The target is the peptidase C51 domain-containing protein from Oceanicaulis.

Target sequence: MTGQELVRRASAHLGQAYQLGAAADLEDPDYAGPWDCADFVSWCVYQTHGLKLGLTVAGHPYSGAWIRWAEDPANAIDLEAAYDTPGAILVRRPHHYGSGHVAISDGQGGTVEARGQRYGVVRARGRGRVWDLAGLPVRAEPPAVLQGADSGRSFSRCAGLGEGYGRTVSPHPAQD

Starting minibinder sequence: DYRDRSQGELKSIARFLLKMGFMKPSDVQFERNPAAADDADGDDEVMTDETQRKLFATLDKLAQ

Backbone model:
Amino acid sequence: MTGQELVRRASAHLGQAYQLGAAADLEDPDYAGPWDCADFVSWCVYQTHGLKLGLTVAGHPYSGAWIRWAEDPANAIDLEAAYDTPGAILVRRPHHYGSGHVAISDGQGGTVEARGQRYGVVRARGRGRVWDLAGLPVRAEPPAVLQGADSGRSFSRCAGLGEGYGRTVSPHPAQD
Amino acid sequence: DYRDRSQGELKSIARFLLKMGFMKPSDVQFERNPAAADDADGDDEVMTDETQRKLFATLDKLAQ
């Protein structure tokens, strides 16, 4: 549900320009580019979910921050599940010919993403491309009966969060 | 040493420096990446040699 709203919001920007290192204003609901990959995902997530995710300590959207966010088991989902989950976030680490990258899964094996200078904001393949990790910024709301009691939270939170990455939220956490 | 990193890694570093204000957009120029043709799973543009030299000069300054 909320993930479909993220995809819908992202799709409203198809065709807008890409710029490496662009400085999108997360607080501007009328911002319309230029985007880099992380600007686009962070802006859409903030405008849709009210979450400041994928940011450096200085508050800039950055693919490295999205990668760190997805490495946290509290945020992570299986990559195959992410392709089928609208609003999941796909991340790629820098590699030989490609910089770090982040995109929004459309839930049907595709993406909406600020892909690159030649493309701008486009729909593209998700499945069949190289992605290293995936995460989900807002999960469907299960009852909170096992929240915090789940033994799956073994990752070092202090080390992962001390660098200005956004925090994980479920639809149920306290108001902070 | 960052001089041994791949083009993709260097481009991601340049993005970071642009975001932080340590490089300006005018410092960065791109050229087509022939190795990332339409079927390649990479970026289709890479930084020019001059951009990489500015990147390394910036990183050297920040390391001091």
């Amino acid at each position: 549900m909320t993930g479909q709203e993220l995809v819908r919001r992202a799709s409203a920007h198809l065709g807008q320009a890409y710029q490496l290192g662009a400085a999108a204003d997360l607080e501007d609901p009328d911002y319309a580019g230029p985007w880099d990959c992380a600007d686009f995902v962070s802006w859409c997530v903030y405008q849709t979910h009210g979450l400041k995710l994928g940011l450096t300590v200085a508050g800039h959207p950055y693919s490295g921050a999205w990668i760190r966010w997805a490495e946290d088991p509290a945020n992570a989902i299986d990559l195959e599940a992410a392709y089928d989950t609208p609003g999941a976030i796909l991340v790629r680490r820098p590699h030989h010919y490609g910089s770090g990258h982040v995109a929004i899964s459309d839930g049907q094996g595709g993406t909406v993403e600020a892909r690159g200078q030649r493309y701008g904001v486009v729909r593209a393949r998700g499945r069949g491309r190289v992605w290293d990790l995936a995460g989900l910024p807002v999960r469907a709301e299960p009852p909170a009966v096992l929240q915090g009691a789940d033994s799956g939270r073994s990752f070092s939170r202090c080390a992962g969060l001390g660098e200005g990455y956004g925090r994980t939220v479920s639809p149920h956490p306290a108001q902070d | 040493d960052y001089r041994d990193r791949s083009q993709g890694e260097l481009k991601s570093i340049a993005r970071f420096l642009l975001k932080m204000g340590f490089m300006k957009p005018s410092d960065v120029q791109f050229e087509r990446n022939p190795a990332a043709a339409d079927d390649a799973d990479g970026d289709d543009e890479v930084m020019t040699d001059e951009t990489q030299r500015k990147l390394f000069a910036t990183l050297d300054k920040l390391a001091q």

All structures and binding outcomes here come from prediction, and none has been measured.

The binder bearing M20→Q is predicted to engage the target about as tightly as the starting design, which remains the current lead. In the binder's first helix, M20 rests against target A58, whereas the more polar glutamine finds no lasting partner. This small hydrophobic contact appears to contribute little.

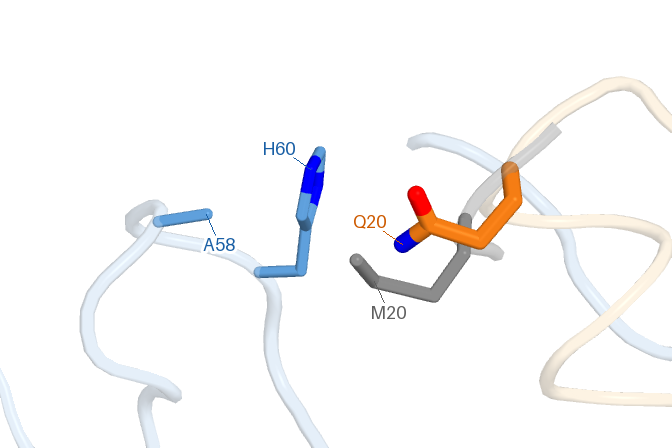
Close-up of M20→Q near target A58 and H60, with the old side chain in gray, the new one in orange and target residues in blue. Only one of the repeated predictions is pictured each time, with dashes for its possible hydrogen bonds; the discussion ignores those that don't recur across predictions.

The next step examines D41→G, which is predicted to do little to binding. From a binder loop, D41 lies against target V130 and hydrogen-bonds to its backbone, while its own backbone bonds to target H95. Glycine gives up these contacts and only grazes target R129, so they seem dispensable. The mutation is not kept.

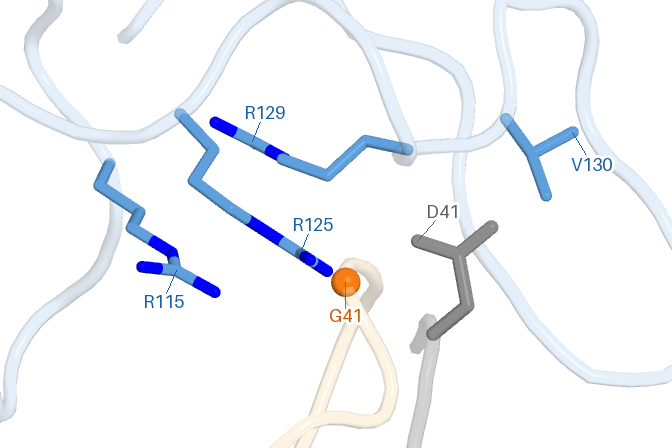
Close-up of D41→G with target R115, R125, R129 and V130.

Introduced into this binder, P25→D/D43→A is a predicted setback for binding and is dropped. Binder loop residue P25 only brushes target Q19, but D43 is deeply engaged: it forms a salt bridge with target R92, pairs backbones with Y97, lies against G98 and hydrogen-bonds to S99. Alanine cannot replace the carboxylate, which may explain the decline. However, the variant cannot be placed reliably on the target, so its contacts are unknown and either mutation could be responsible.

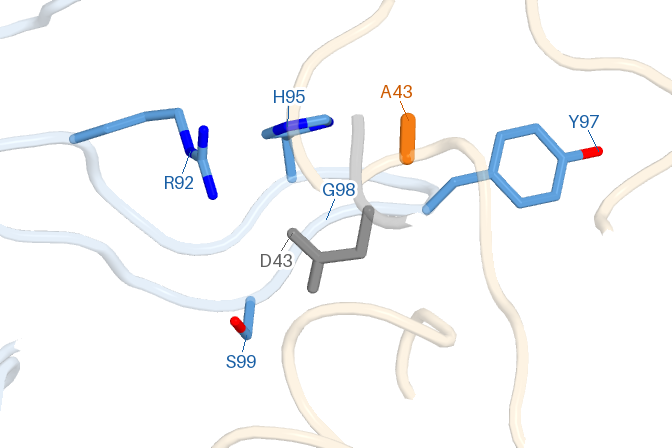
Close-up of D43→A with target R92, H95, Y97, G98 and S99.

In the K19→E variant, the modelled association with the target is about as strong as in the current lead, which is retained. K19, in the first helix, forms salt bridges with target D36 and D39, hydrogen-bonds to the backbones of target A22 and P61, and touches target G21 and H60. Glutamate, poorly suited to that acidic site, holds none of these. The binder settles differently, and the backbones of its V28 and F30 now bond to target Q117. This rearrangement may offset the loss.

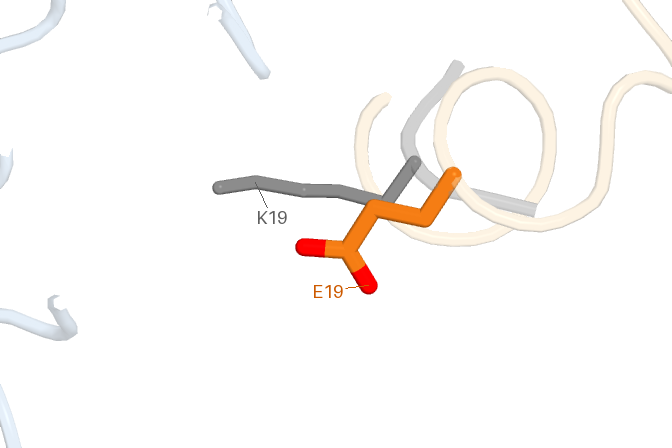
Close-up of K19→E, with the old binder laid onto the new pose and no target residue near enough to be drawn.

The binder bearing P25→Q is predicted to engage the target far more tightly than the current lead, and it takes over that role. Where proline barely reaches target Q19, glutamine lies against it and hydrogen-bonds to the backbone of target L20. A longer, flexible side chain with an amide tip seems well matched to this target loop, and removing proline may also free the binder's own backbone.

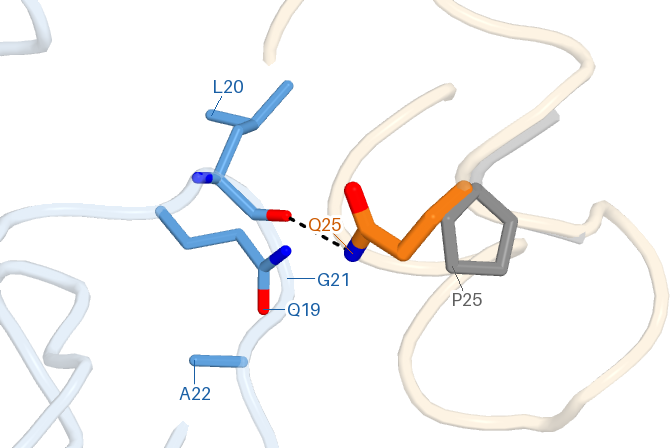
Close-up of P25→Q with target Q19, L20, G21 and A22.

G8→N/E9→V is examined next, and the prediction is reduced binding. Near the start of the first helix, G8 makes a backbone-to-backbone hydrogen bond with target H95, and E9 leans on target P94. N8 instead presses against target P94 and S99, while V9 has no consistent contact. The binder moves, costing its S12 the hydrogen bonds to target Y62 and G100, and its R15 the one to target S63. A side chain at position 8 may crowd this close approach, although the mutations are not tested separately. Neither is kept.

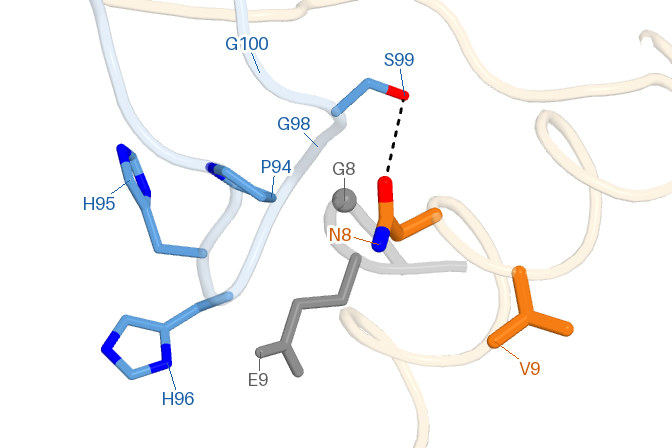
Close-up of G8→N/E9→V with target P94, H95, H96, S99 and G100.

Introduced into the current lead, Q25→L/D39→Y is a large setback for predicted binding and is discarded. Leucine still touches target Q19 but cannot hydrogen-bond to the target L20 backbone. In a binder loop, D39 trades its salt bridge with target R115 for tyrosine contacts with target H96 and Y97. The binder is displaced, and its K11, S12 and K19 lose contact with target L20, Y62 and H60, respectively. Both the missing amide and the added ring are plausible causes.

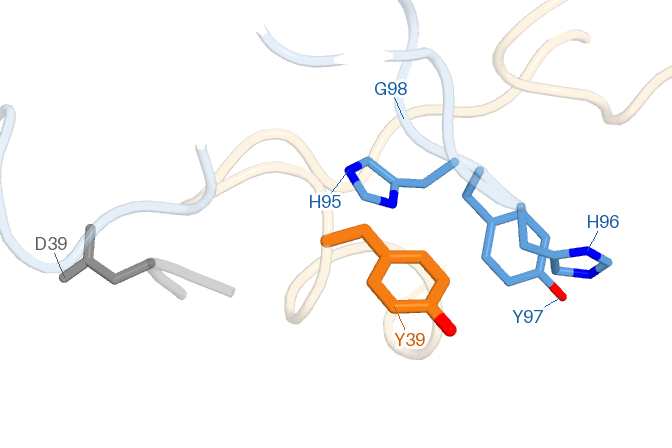
Close-up of D39→Y with target H95, H96, Y97 and G98, the old binder laid onto the new pose.

In the D43→S/E45→Y variant, computed binding is far weaker than in the current lead, which stands. Serine, short and uncharged, reduces the network of binder D43 to a single touch on target Y97. In the binder's second strand, E45 lies against target Q117, whereas tyrosine only skims target Y97 and R118. Nearby binder residues also let go: D41 of target H95 and V130, and D44 of its close fit against target R118. The pair appears to loosen this whole acidic stretch.

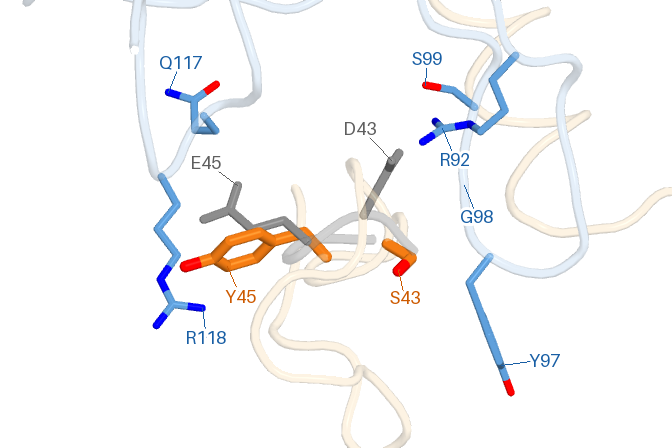
Close-up of D43→S/E45→Y with target R92, Y97, G98, S99, Q117 and R118.

The binder bearing D41→A/E45→L is expected to engage the target about as tightly as the current lead and is not adopted. A41 loses the contacts with target V130 and only approaches target R92 and H95, while L45 lies along target Q117 and R118. Binder D43, though unmutated, releases target R92, Y97 and G98. New backbone hydrogen bonds from binder Q7 and G8 to target H96 may compensate, so the D43 network is not required in full in every pose.

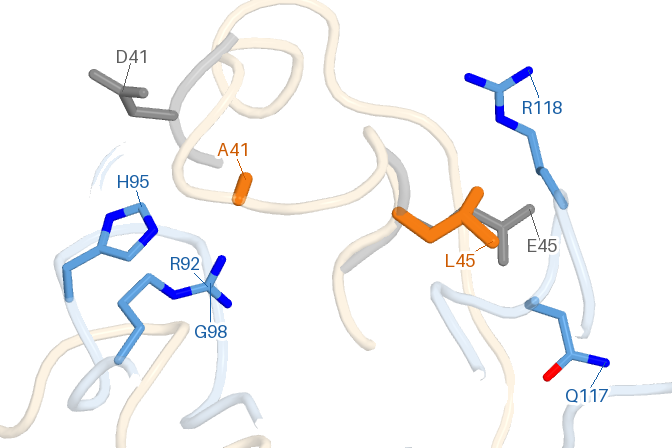
Close-up of D41→A/E45→L with target R92, H95, G98, Q117 and R118, the old binder laid onto the new pose.

The following step tests F16→W/D39→N, with essentially no predicted effect on binding. In the first helix, F16 touches target T56 and Y62, and tryptophan keeps only Y62. N39 loses the salt bridge to target R115 and sits loosely beside target Y97. Neither that bridge nor the T56 contact appears essential, and the current lead is unchanged.

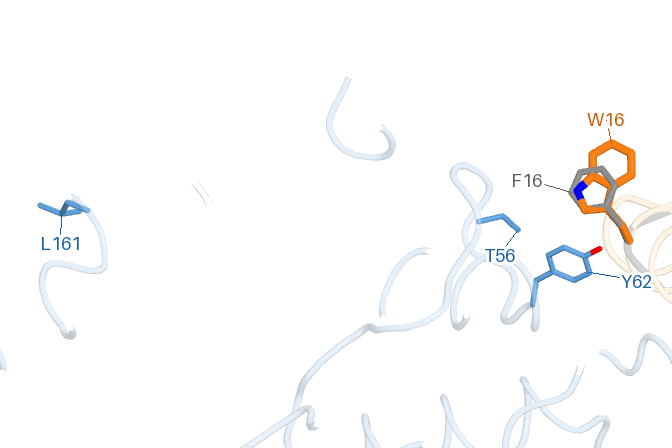
Close-up of F16→W with target T56, Y62 and L161.

Introduced into this binder, Q7→P/F30→L is a predicted improvement and becomes the current lead. Q7 hardly meets target H96, whereas proline, often well tolerated at the start of a helix, sits against it. The backbone bond of binder G8 moves from target H95 to H96. In the first strand, F30 contacts target L20, but the smaller leucine contacts target Q117, and binder E45 gains hydrogen bonds to the backbones of target Q117 and R118. Either region, or both, could supply the gain.

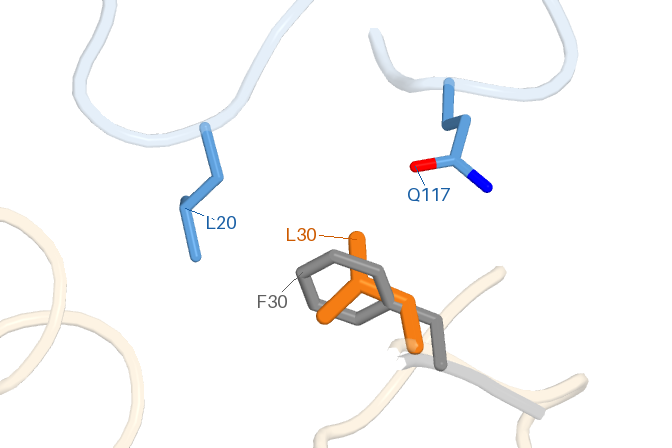
Close-up of F30→L with target L20 and Q117.

In the N33→D/E45→L variant, the predicted hold on the target is far weaker than in the current lead, and the pair is rejected. Binder loop position 33 only brushes target Y97 with either residue. L45 touches target Q117 and R118 but cannot hydrogen-bond to their backbones as glutamate does. Binder D43 also loses target R92 and Y97, and binder S12 its bond to target Y62. E45→L was tolerated alongside D41→A, before E45 had made those bonds, so it may cost more in this lead. The added negative charge at position 33 could also contribute.

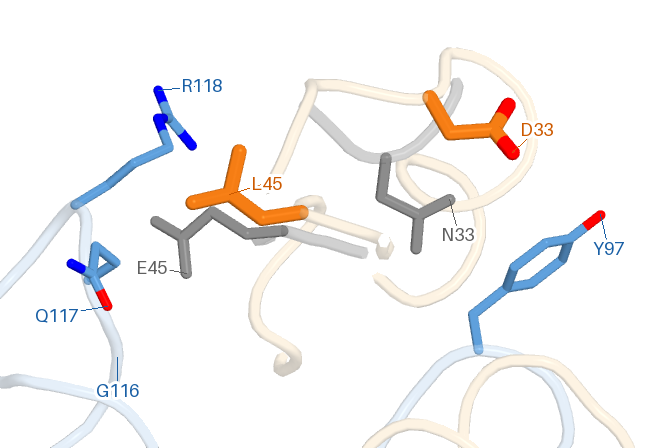
Close-up of N33→D/E45→L with target Y97, G116, Q117 and R118.

The binder bearing S12→N/D43→W is predicted to engage the target less tightly than the current lead and is set aside. In the first helix, N12 still reaches the partners of serine, target Y62, P94 and G100, and adds target S99. W43 retains only a contact with target Y97, losing the salt bridge to R92 and the hydrogen bonds to Y97 and S99. A bulky ring in this polar site is the likelier cause, though its effect is not isolated.

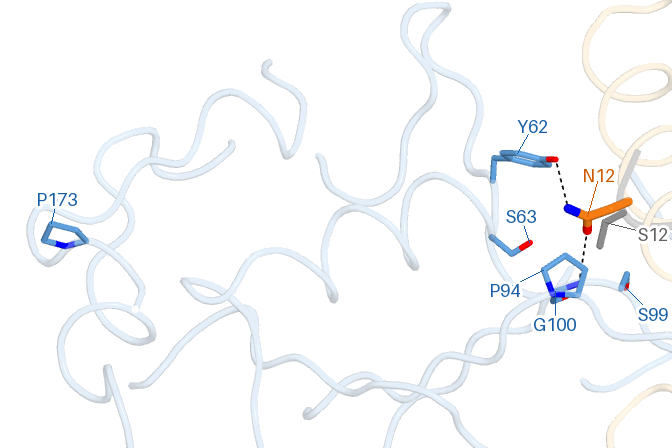
Close-up of S12→N with target Y62, S63, P94, S99 and G100.

E45→S is examined next and leaves computed binding about the same, so glutamate stays. Serine loses the hydrogen bonds to the backbones of target Q117 and R118 and only just reaches Q117. Neighbouring binder D44 now lies against target R118 and bonds to its backbone, which may make up the difference. Losing the E45 bonds is therefore unlikely, by itself, to explain the decline with N33→D/E45→L.

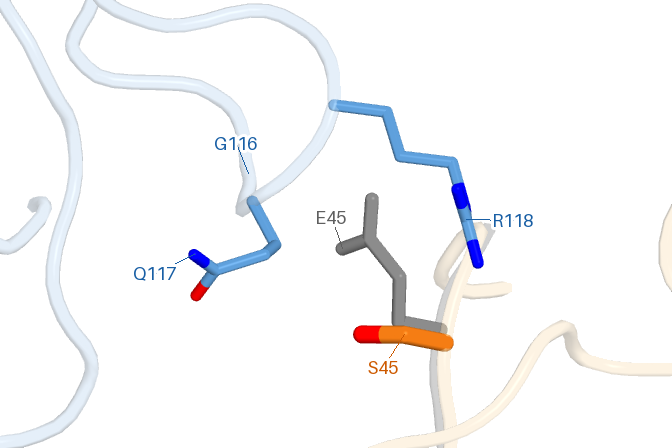
Close-up of E45→S with target G116, Q117 and R118.

Introduced into the current lead, R5→S/F16→L is predicted to be neutral for binding and is not carried forward. Binder loop position 5 stays clear of the target with either residue. L16 keeps the contact with target Y62 but loses T56, and binder M20 slips off target A58. Together with the tryptophan variant, this suggests that position 16 accepts hydrophobic side chains of different sizes.

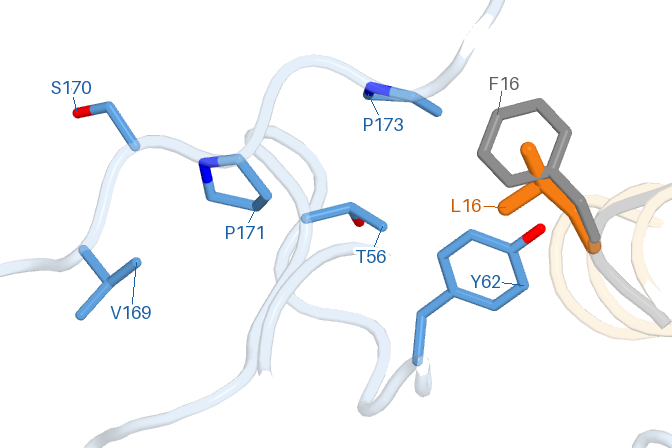
Close-up of F16→L with target T56, Y62, V169, P171 and P173.

In the A14→G/R15→Q variant, modelled binding is stronger than in the current lead, and both mutations are kept. Both lie in the first helix, where position 14 has no persistent target contact before or after. R15 hydrogen-bonds to target Y18, S63, S99 and G100. The shorter Q15 preserves the contacts with target L20 and Y62, and hydrogen-bonds to target D36 and to S63, including its backbone. A neutral amide may fit this polar pocket better, although an indirect effect of glycine cannot be excluded.

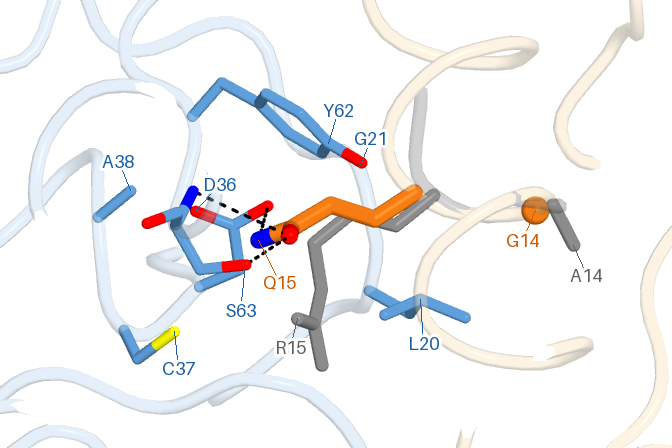
Close-up of A14→G/R15→Q with target L20, G21, D36, Y62 and S63.

This variant is the best design overall. It carries Q7→P/A14→G/R15→Q/P25→Q/F30→L, has a confidently modelled interface and is predicted to bind far better than the starting design.

Final minibinder sequence: DYRDRSPGELKSIGQFLLKMGFMKQSDVQLERNPAAADDADGDDEVMTDETQRKLFATLDKLAQ

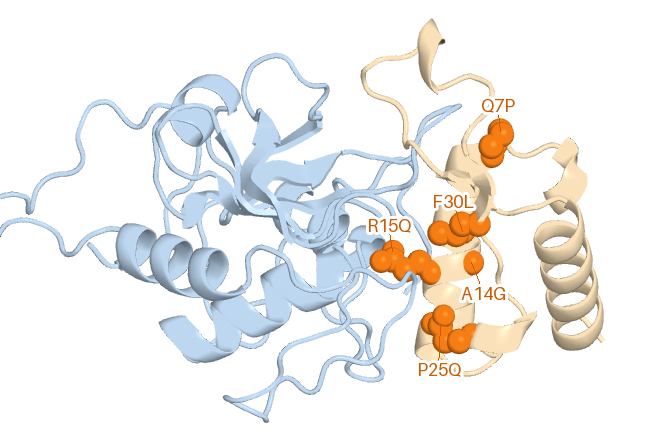
The whole final complex, with the target in pale blue, the binder in pale orange and the side chains that differ from the start as orange spheres.

Against this target, the predictions favor a binder helix running from target H96 and P94 past Y62 to L20, supported by polar loop contacts. The clearest preference is glutamine at binder position 25, bonding to target Q19 and the L20 backbone, as this is the only gain traced to a single mutation. Along the helix, they favor P7 and G8 against target H96, a small polar residue at 12 near target Y62 and G100, glutamine at 15 for target D36 and S63, and a hydrophobic residue at 16 against target Y62. Outside it, they favor leucine at 30 beside target Q117 and aspartate at 43 for target R92 and the Y97–S99 loop. P7, Q15 and L30 each arrived with a second mutation, so their individual value is uncertain.

Binder positions 20 and 41 appear permissive, position 45 accepts serine, and K19 can be replaced despite its salt bridges, though the binder then sits differently. The predictions argue against replacing binder D43 or Q25, adding bulk at the start of the helix as in G8→N/E9→V, placing tyrosine at 39 or 45, and combining N33→D with E45→L. Each of these cautions rests on paired mutations, and the most consistent concerns D43, since every variant that replaces it is predicted to bind less well.